# Side-chain swaps in a minibinder against nitroreductase

The target is a nitroreductase from Chloroflexota.

Target sequence: MAKASPVPFGVRVFNVLTITLLRAGFKLGAMYLLTVRGRKSGLPRTTPIAIVEKDGKRYVITPYGVVDWVRNLRAAGEAIITRGRHAETIRAIELPAGEAGLILKTVLEGGIPSFLEKYFEVTANSSREDFEQAAVHHPVFSLERVV

Starting binder: SDDDDASIESLLLRYLNSTDEDEAFRLHKRIRKKLYRQQGHSVSDADIRELFDDAFNNYDDYDFSDLGATDDWTVDDLFYFMLELLKDDEYDDQ

Modelled complex:
Amino acid sequence: MAKASPVPFGVRVFNVLTITLLRAGFKLGAMYLLTVRGRKSGLPRTTPIAIVEKDGKRYVITPYGVVDWVRNLRAAGEAIITRGRHAETIRAIELPAGEAGLILKTVLEGGIPSFLEKYFEVTANSSREDFEQAAVHHPVFSLERVV
Amino acid sequence: SDDDDASIESLLLRYLNSTDEDEAFRLHKRIRKKLYRQQGHSVSDADIRELFDDAFNNYDDYDFSDLGATDDWTVDDLFYFMLELLKDDEYDDQ
């Protein structure tokens, strides 16, 4: 199947705006830049992602499921997160579904941007089992600073 | 006639509908000036231009799949996406 048409100009410029602001150090919600080694190419790939902070720990959530950057992160096990002049190498540990489900529940209970909530297919009132099932399709990574 | 009074919503809508790179960059500059006021830091116009040009010219080095189904996104979707990201900045404008 052929890819869709080239990215429309407005979408391209919007994406460039997002990258530019994040690299300049602006706070755009919970967004950071994640740079991870491409699984096949070995070349760095940079993706805007959401980082959730809870009890002094950081997590990466996957609203759109197991996309290419998620597969790259699984394979590399480490990445660089940046916003502005701050760059930090992290080790990314995929959580078991039970633990990941608890994180997803915490995220939804704390409120996330409404345009992201629908992709998880659960609500704050969903059962623990429902969150564990959601975590199968929406992995959660805990982040550890590399010393 | 002073663009400094335009809302972020107004500037963002004009930015998303722009088809001219120079106009898009000027609107981008104005959007970030509003953000500077709200977030309390400054980046020179030259630095921002360099970052913009780098991202624009090296677009394919970035992965935008976390921004979702761009095939399905309309201008309205992009507009509301950015507004959601900028909500916290509304309390600093007075």

All structures and binding outcomes here come from a structure prediction model, and none has been measured.

## Helix 2 and the long loop

What does valine in place of Gln39, in the binder's helix 2, do? It is predicted to bind worse, so the starting design remains the current lead. Both side chains rest on target Phe26, but only glutamine hydrogen-bonds to the backbone of target Lys27. Losing that bond may contribute, as may the lost packing of binder Tyr15 and Leu35 against target Leu17 and Phe26, respectively.

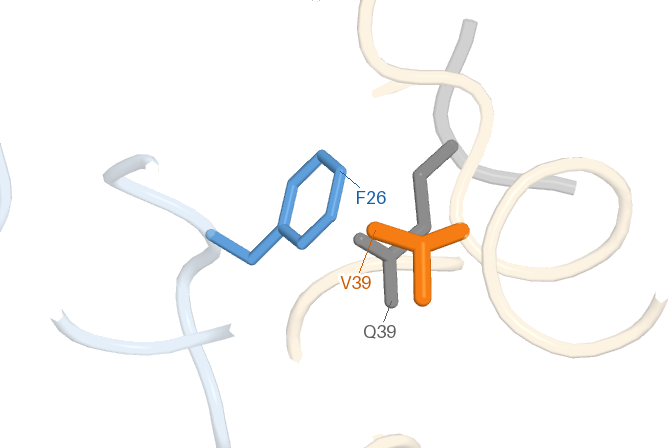
Valine (orange) in place of Gln39 (gray), with target Phe26 (blue). The close-ups each come from a single predicted structure, whose polar contacts are dashed; the discussion ignores those that don't recur across predictions.

How does methionine in place of Trp73, in the binder's long loop between helices 3 and 4, fare? It brings a large predicted gain and becomes the current lead. Tryptophan only grazes target Tyr64 and Tyr119, whereas methionine settles against target Phe115, and the backbone of binder Gly68 gains a hydrogen bond to target Tyr64. A slim, flexible hydrophobic chain probably fits this aromatic patch better than a broad, rigid ring system.

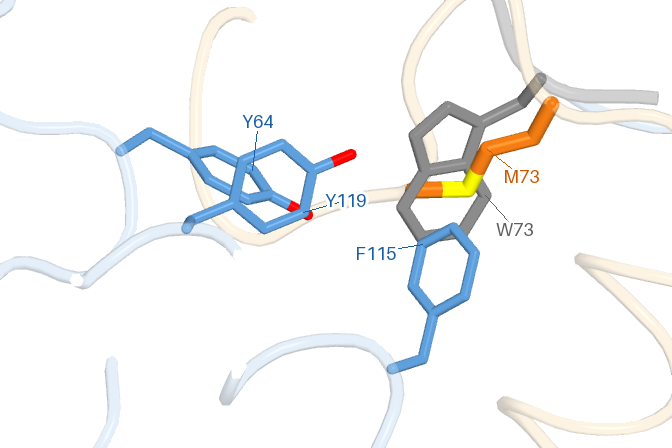
Methionine in place of Trp73, with target Tyr64, Phe115 and Tyr119.

What about glycine in place of Asp66, in the same loop? This swap is predicted to be helpful and joins Met73 in the current lead. Aspartate's contact with target Trp69 gives way to a hydrogen bond from the glycine backbone to target Thr47. The backbones of binder Ser65 and Leu67 also gain bonds, to target Trp69 and Pro48 respectively. Having no side chain, glycine may let the loop lie closer along the target's strand.

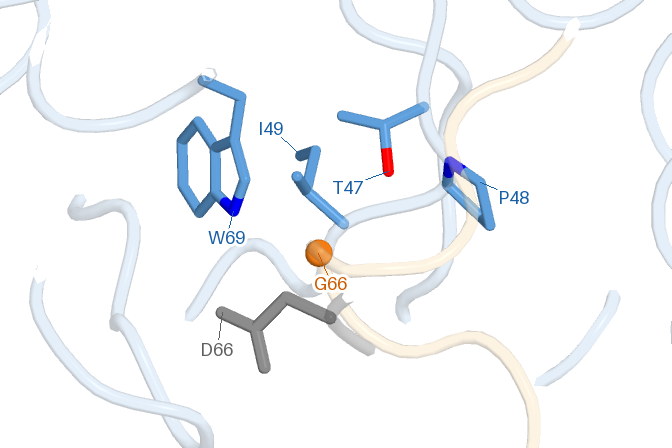
Glycine in place of Asp66, with target Thr47, Pro48, Ile49 and Trp69.

## The tail and the helices

Does methionine in place of Asp92, in the binder's tail, matter? The predicted effect is neutral, and the swap is not kept. Aspartate only brushes target Lys27, Gly29 and Ala30, and methionine finds no steady partner, so there seems to be little at stake here.

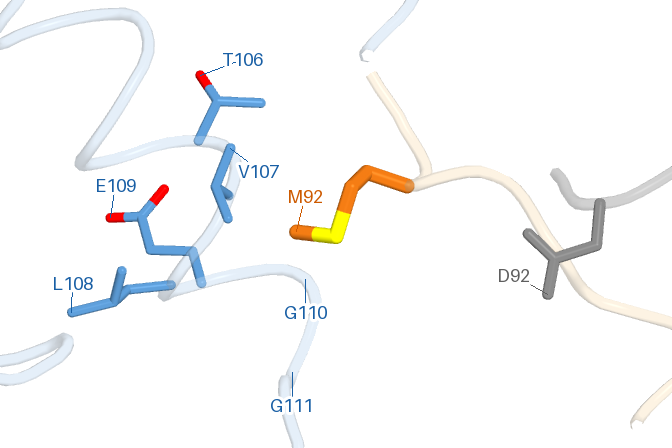
Methionine in place of Asp92, with target residues Thr106 to Gly111.

What follows from phenylalanine in place of Asp77, in the binder's helix 4? The result is a predicted loss, and Asp77 stays. Either residue lies against target Phe115, so the ring adds no new partner. Meanwhile the long loop rearranges: binder Leu67 trades target Met31 for other contacts, and binder Ser65 loses its bond to target Trp69. That disturbance may outweigh any benefit of pairing aromatic rings.

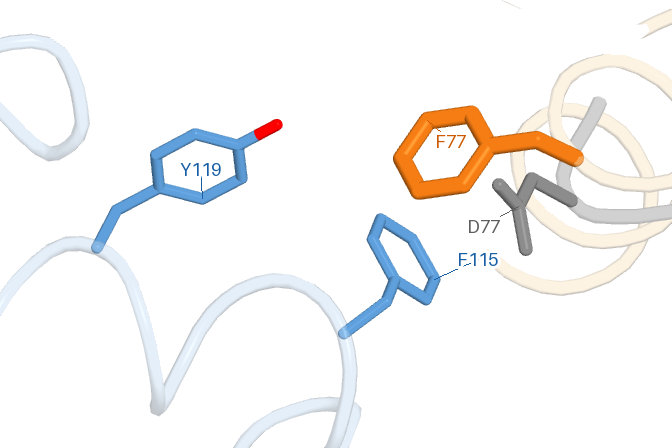
Phenylalanine in place of Asp77, with target Phe115 and Tyr119.

How does the binder respond to glutamine in place of Asp54, in helix 3? It is predicted to bind about as well, and the current lead stands. The salt bridge to target Arg23 becomes a hydrogen bond, and binder Tyr62 loses its own bond to that arginine. A neutral polar partner appears sufficient at position 54.

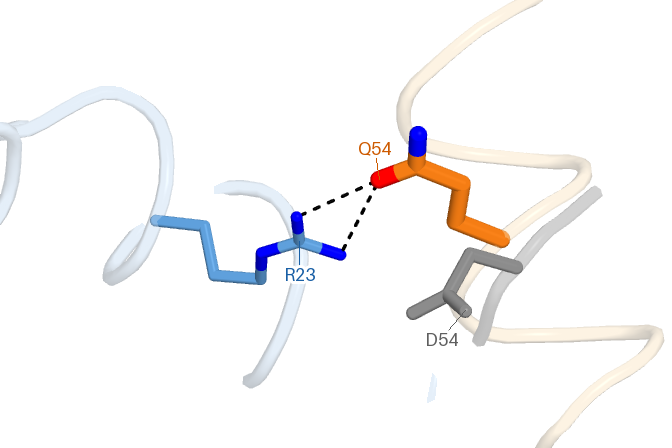
Glutamine in place of Asp54, with target Arg23.

What happens with isoleucine in place of Thr19, in the loop after the binder's helix 1? The swap is predicted to be harmless but is not carried forward. Both residues merely skim target Phe9, so the added hydrophobic surface probably goes unused.

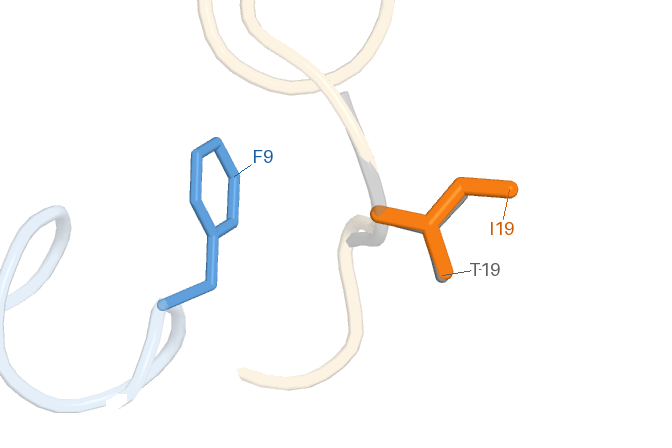
Isoleucine in place of Thr19, with target Phe9.

And valine in place of His28, in the binder's helix 2? Predicted binding is about the same, so His28 stays. Histidine sits against target Leu17 and Thr20, while the shorter valine scarcely reaches Leu17. New contacts elsewhere, including binder Arg32 against target Phe26, may compensate.

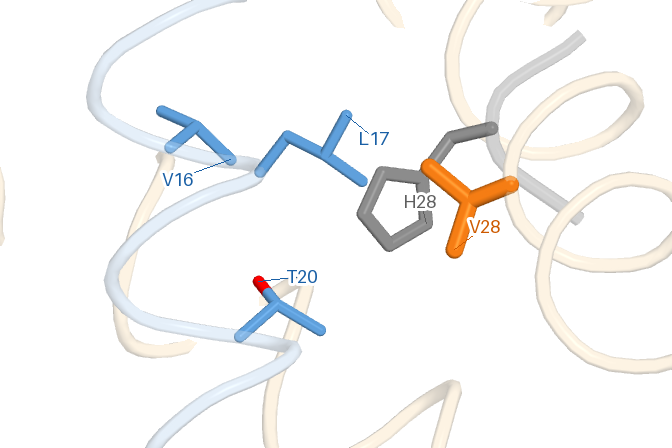
Valine in place of His28, with target Val16, Leu17 and Thr20.

What does valine in place of Ala55, in the binder's helix 3, change? By the model, the design is about as likely to bind, and alanine is retained. Valine keeps alanine's contacts with target Val16 and Ile19 and extends to Thr20 and Arg23, while binder Leu51 loses touch with target Ala24. Touching more of the target does not necessarily improve a prediction.

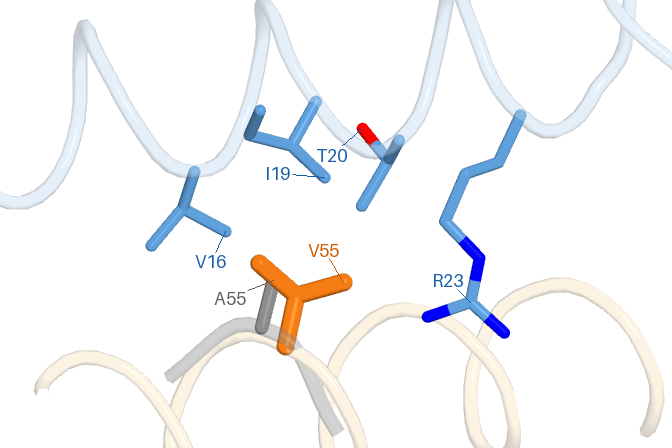
Valine in place of Ala55, with target Val16, Ile19, Thr20 and Arg23.

How does asparagine in place of Asp77, back in the binder's helix 4, compare? The predicted effect is negative, and the swap is dropped. Asparagine, similar in size but uncharged, loses the contact with target Phe115, and the backbone bonds from binder Ser65 and Leu67 to target Trp69 and Pro48 disappear. Since phenylalanine also unsettles this loop, aspartate's charge may help position it, although Asp77 shows no salt bridge to the target.

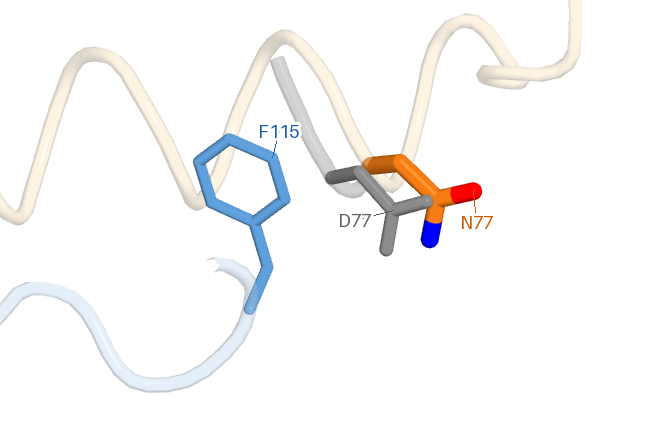
Asparagine in place of Asp77, with target Phe115.

What comes of tyrosine in place of Leu85, further along helix 4? It is predicted to be harmful, so the current lead keeps leucine. Tyrosine still meets target Leu28 and Met31 and adds Phe115, but the backbone hydrogen bond with target Gly29 is gone. Binder Thr70 and Asp72 also lose their bonds to target Tyr119. The larger ring may push the helix out of position.

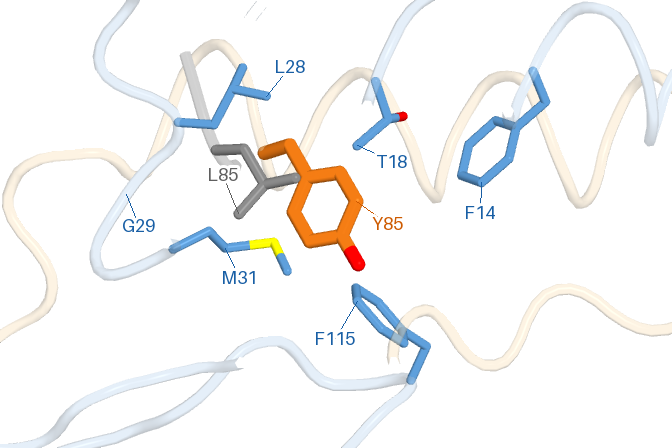
Tyrosine in place of Leu85, with target Leu28, Gly29, Met31 and Phe115.

Does leucine in place of Ala55, in the binder's helix 3, make a difference? There is no clear predicted gain or loss, and alanine stays. Leucine touches target Val16 and Ile19 just as alanine does. Nearby, binder Asp54 loses its salt bridge to target Arg23, while binder His28 gains a hydrogen bond to target Thr20. Together with the valine trial, this suggests that the site accepts extra bulk without rewarding it.

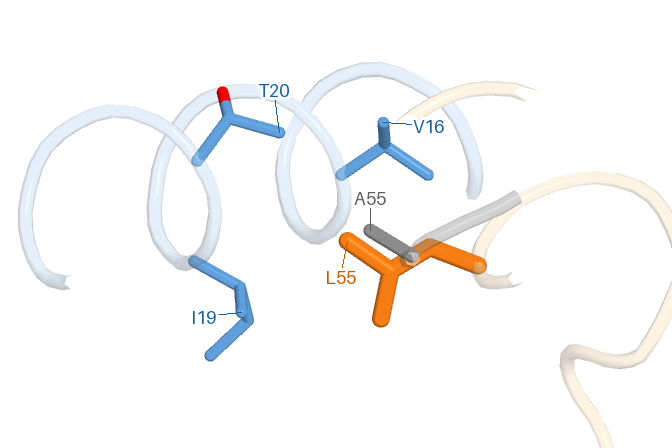
Leucine in place of Ala55, with target Val16, Ile19 and Thr20.

What about tyrosine in place of Leu51, on the same helix? Predicted binding holds level, and the current lead is unchanged. Tyrosine covers the same target residues as leucine: Thr20, Arg23 and Ala24. The position apparently has room for a ring, even though some polar contacts elsewhere are lost.

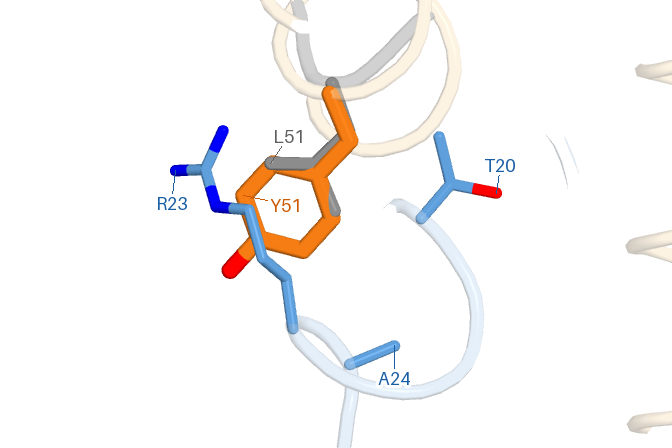
Tyrosine in place of Leu51, with target Thr20, Arg23 and Ala24.

How does alanine in place of Leu16, in the binder's helix 1, fare? This design is less likely to bind, by the model, so Leu16 is retained. Leucine presses against target Phe14, whereas alanine makes only glancing contact with target Gly10. A methyl group is probably too short to help bury the phenylalanine ring.

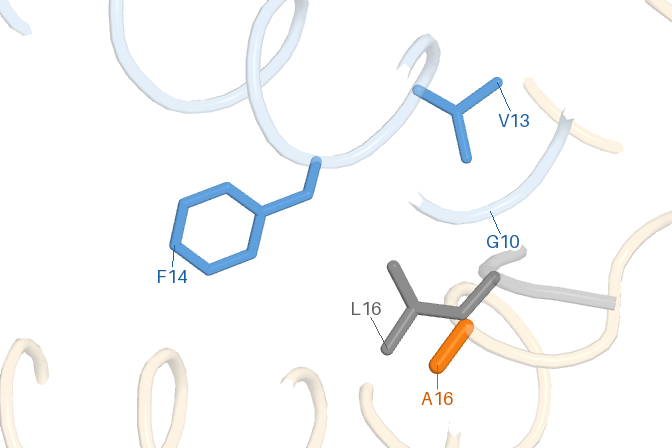
Alanine in place of Leu16, with target Gly10, Val13 and Phe14.

## The loop beside the target's strand

What is the effect of alanine in place of Gly66, in the binder's long loop? It is predicted to bind worse, and glycine stays. Alanine leans on target Ile49 and Trp69 but gives up the backbone bond to target Thr47, and binder Ser65 and Leu67 lose their bonds to target Trp69 and Pro48. These are the bonds that arrived with glycine. With both alanine and aspartate behind glycine, the likely obstacle is having a side chain at all.

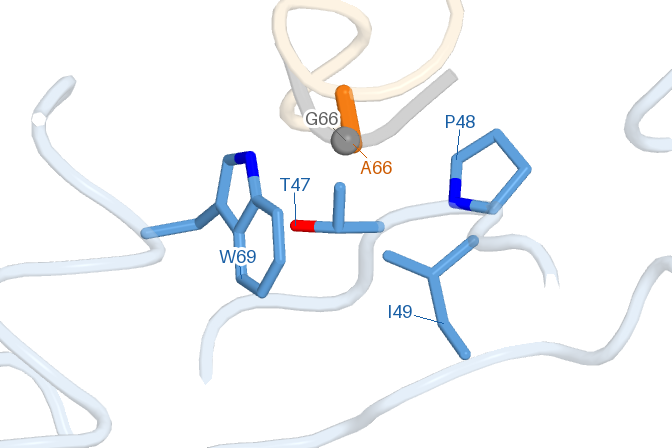
Alanine in place of Gly66, with target Thr47, Pro48, Ile49 and Trp69.

What does phenylalanine in place of Leu67, the next binder residue, do? The predicted effect is neutral, and the swap is not adopted. The ring preserves leucine's contacts with target Met31, Pro63 and Leu116 and adds Ile49, Ala50 and Tyr64, while the backbone bond to target Pro48 survives. Leucine may already supply the hydrophobic bulk this pocket needs.

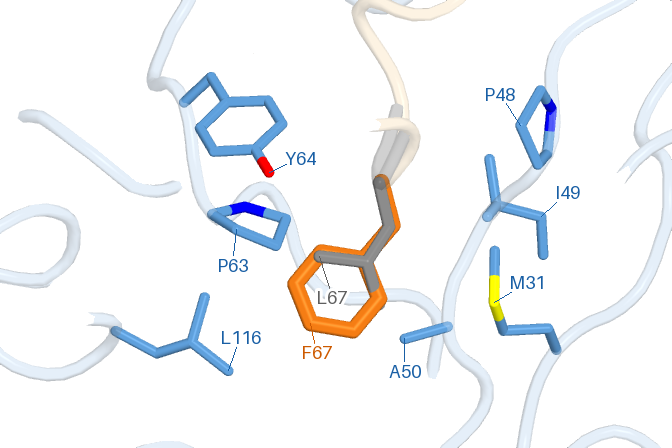
Phenylalanine in place of Leu67, with target Met31, Pro48, Ile49, Ala50, Pro63, Tyr64 and Leu116.

## The whole interface

The best design overall carries methionine in place of Trp73 and glycine in place of Asp66. It is predicted to bind far better than the starting design, and its interface is modelled with confidence.

Final binder: SDDDDASIESLLLRYLNSTDEDEAFRLHKRIRKKLYRQQGHSVSDADIRELFDDAFNNYDDYDFSGLGATDDMTVDDLFYFMLELLKDDEYDDQ

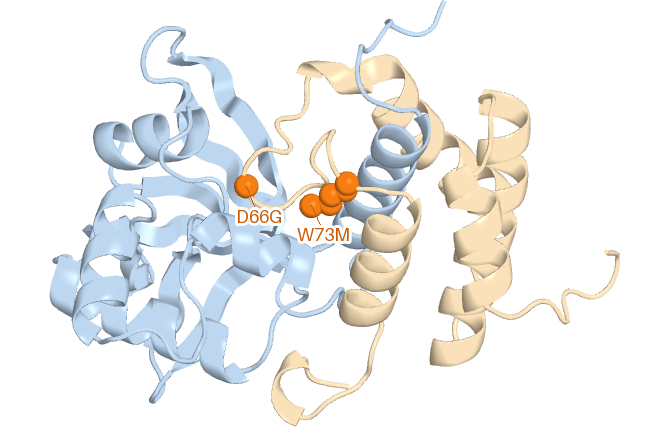
The final complex, with the target pale blue, the binder pale orange and the changed positions, Gly66 and Met73, as orange spheres.

The predictions favor a binder that covers the target's hydrophobic helix, from Phe9 to Ala24, with nonpolar side chains and lays a loop along the target's strand at Thr47 and Pro48. In that loop, they favor glycine at binder position 66, leucine or phenylalanine at 67, and flexible methionine at 73 against target Phe115. In the binder's helices, they favor Leu16 reaching target Phe14, Gln39 beside target Phe26, negatively charged Asp77, and Leu85 against target Leu28 and Met31.

Binder positions 19, 28, 51, 54, 55 and 92 tolerate the swaps tried, with no predicted gain. The choices to avoid, by the model, are a side chain at 66, bulky aromatic rings at 73, 77 or 85, loss of the charge at 77, and shorter side chains at 16 or 39.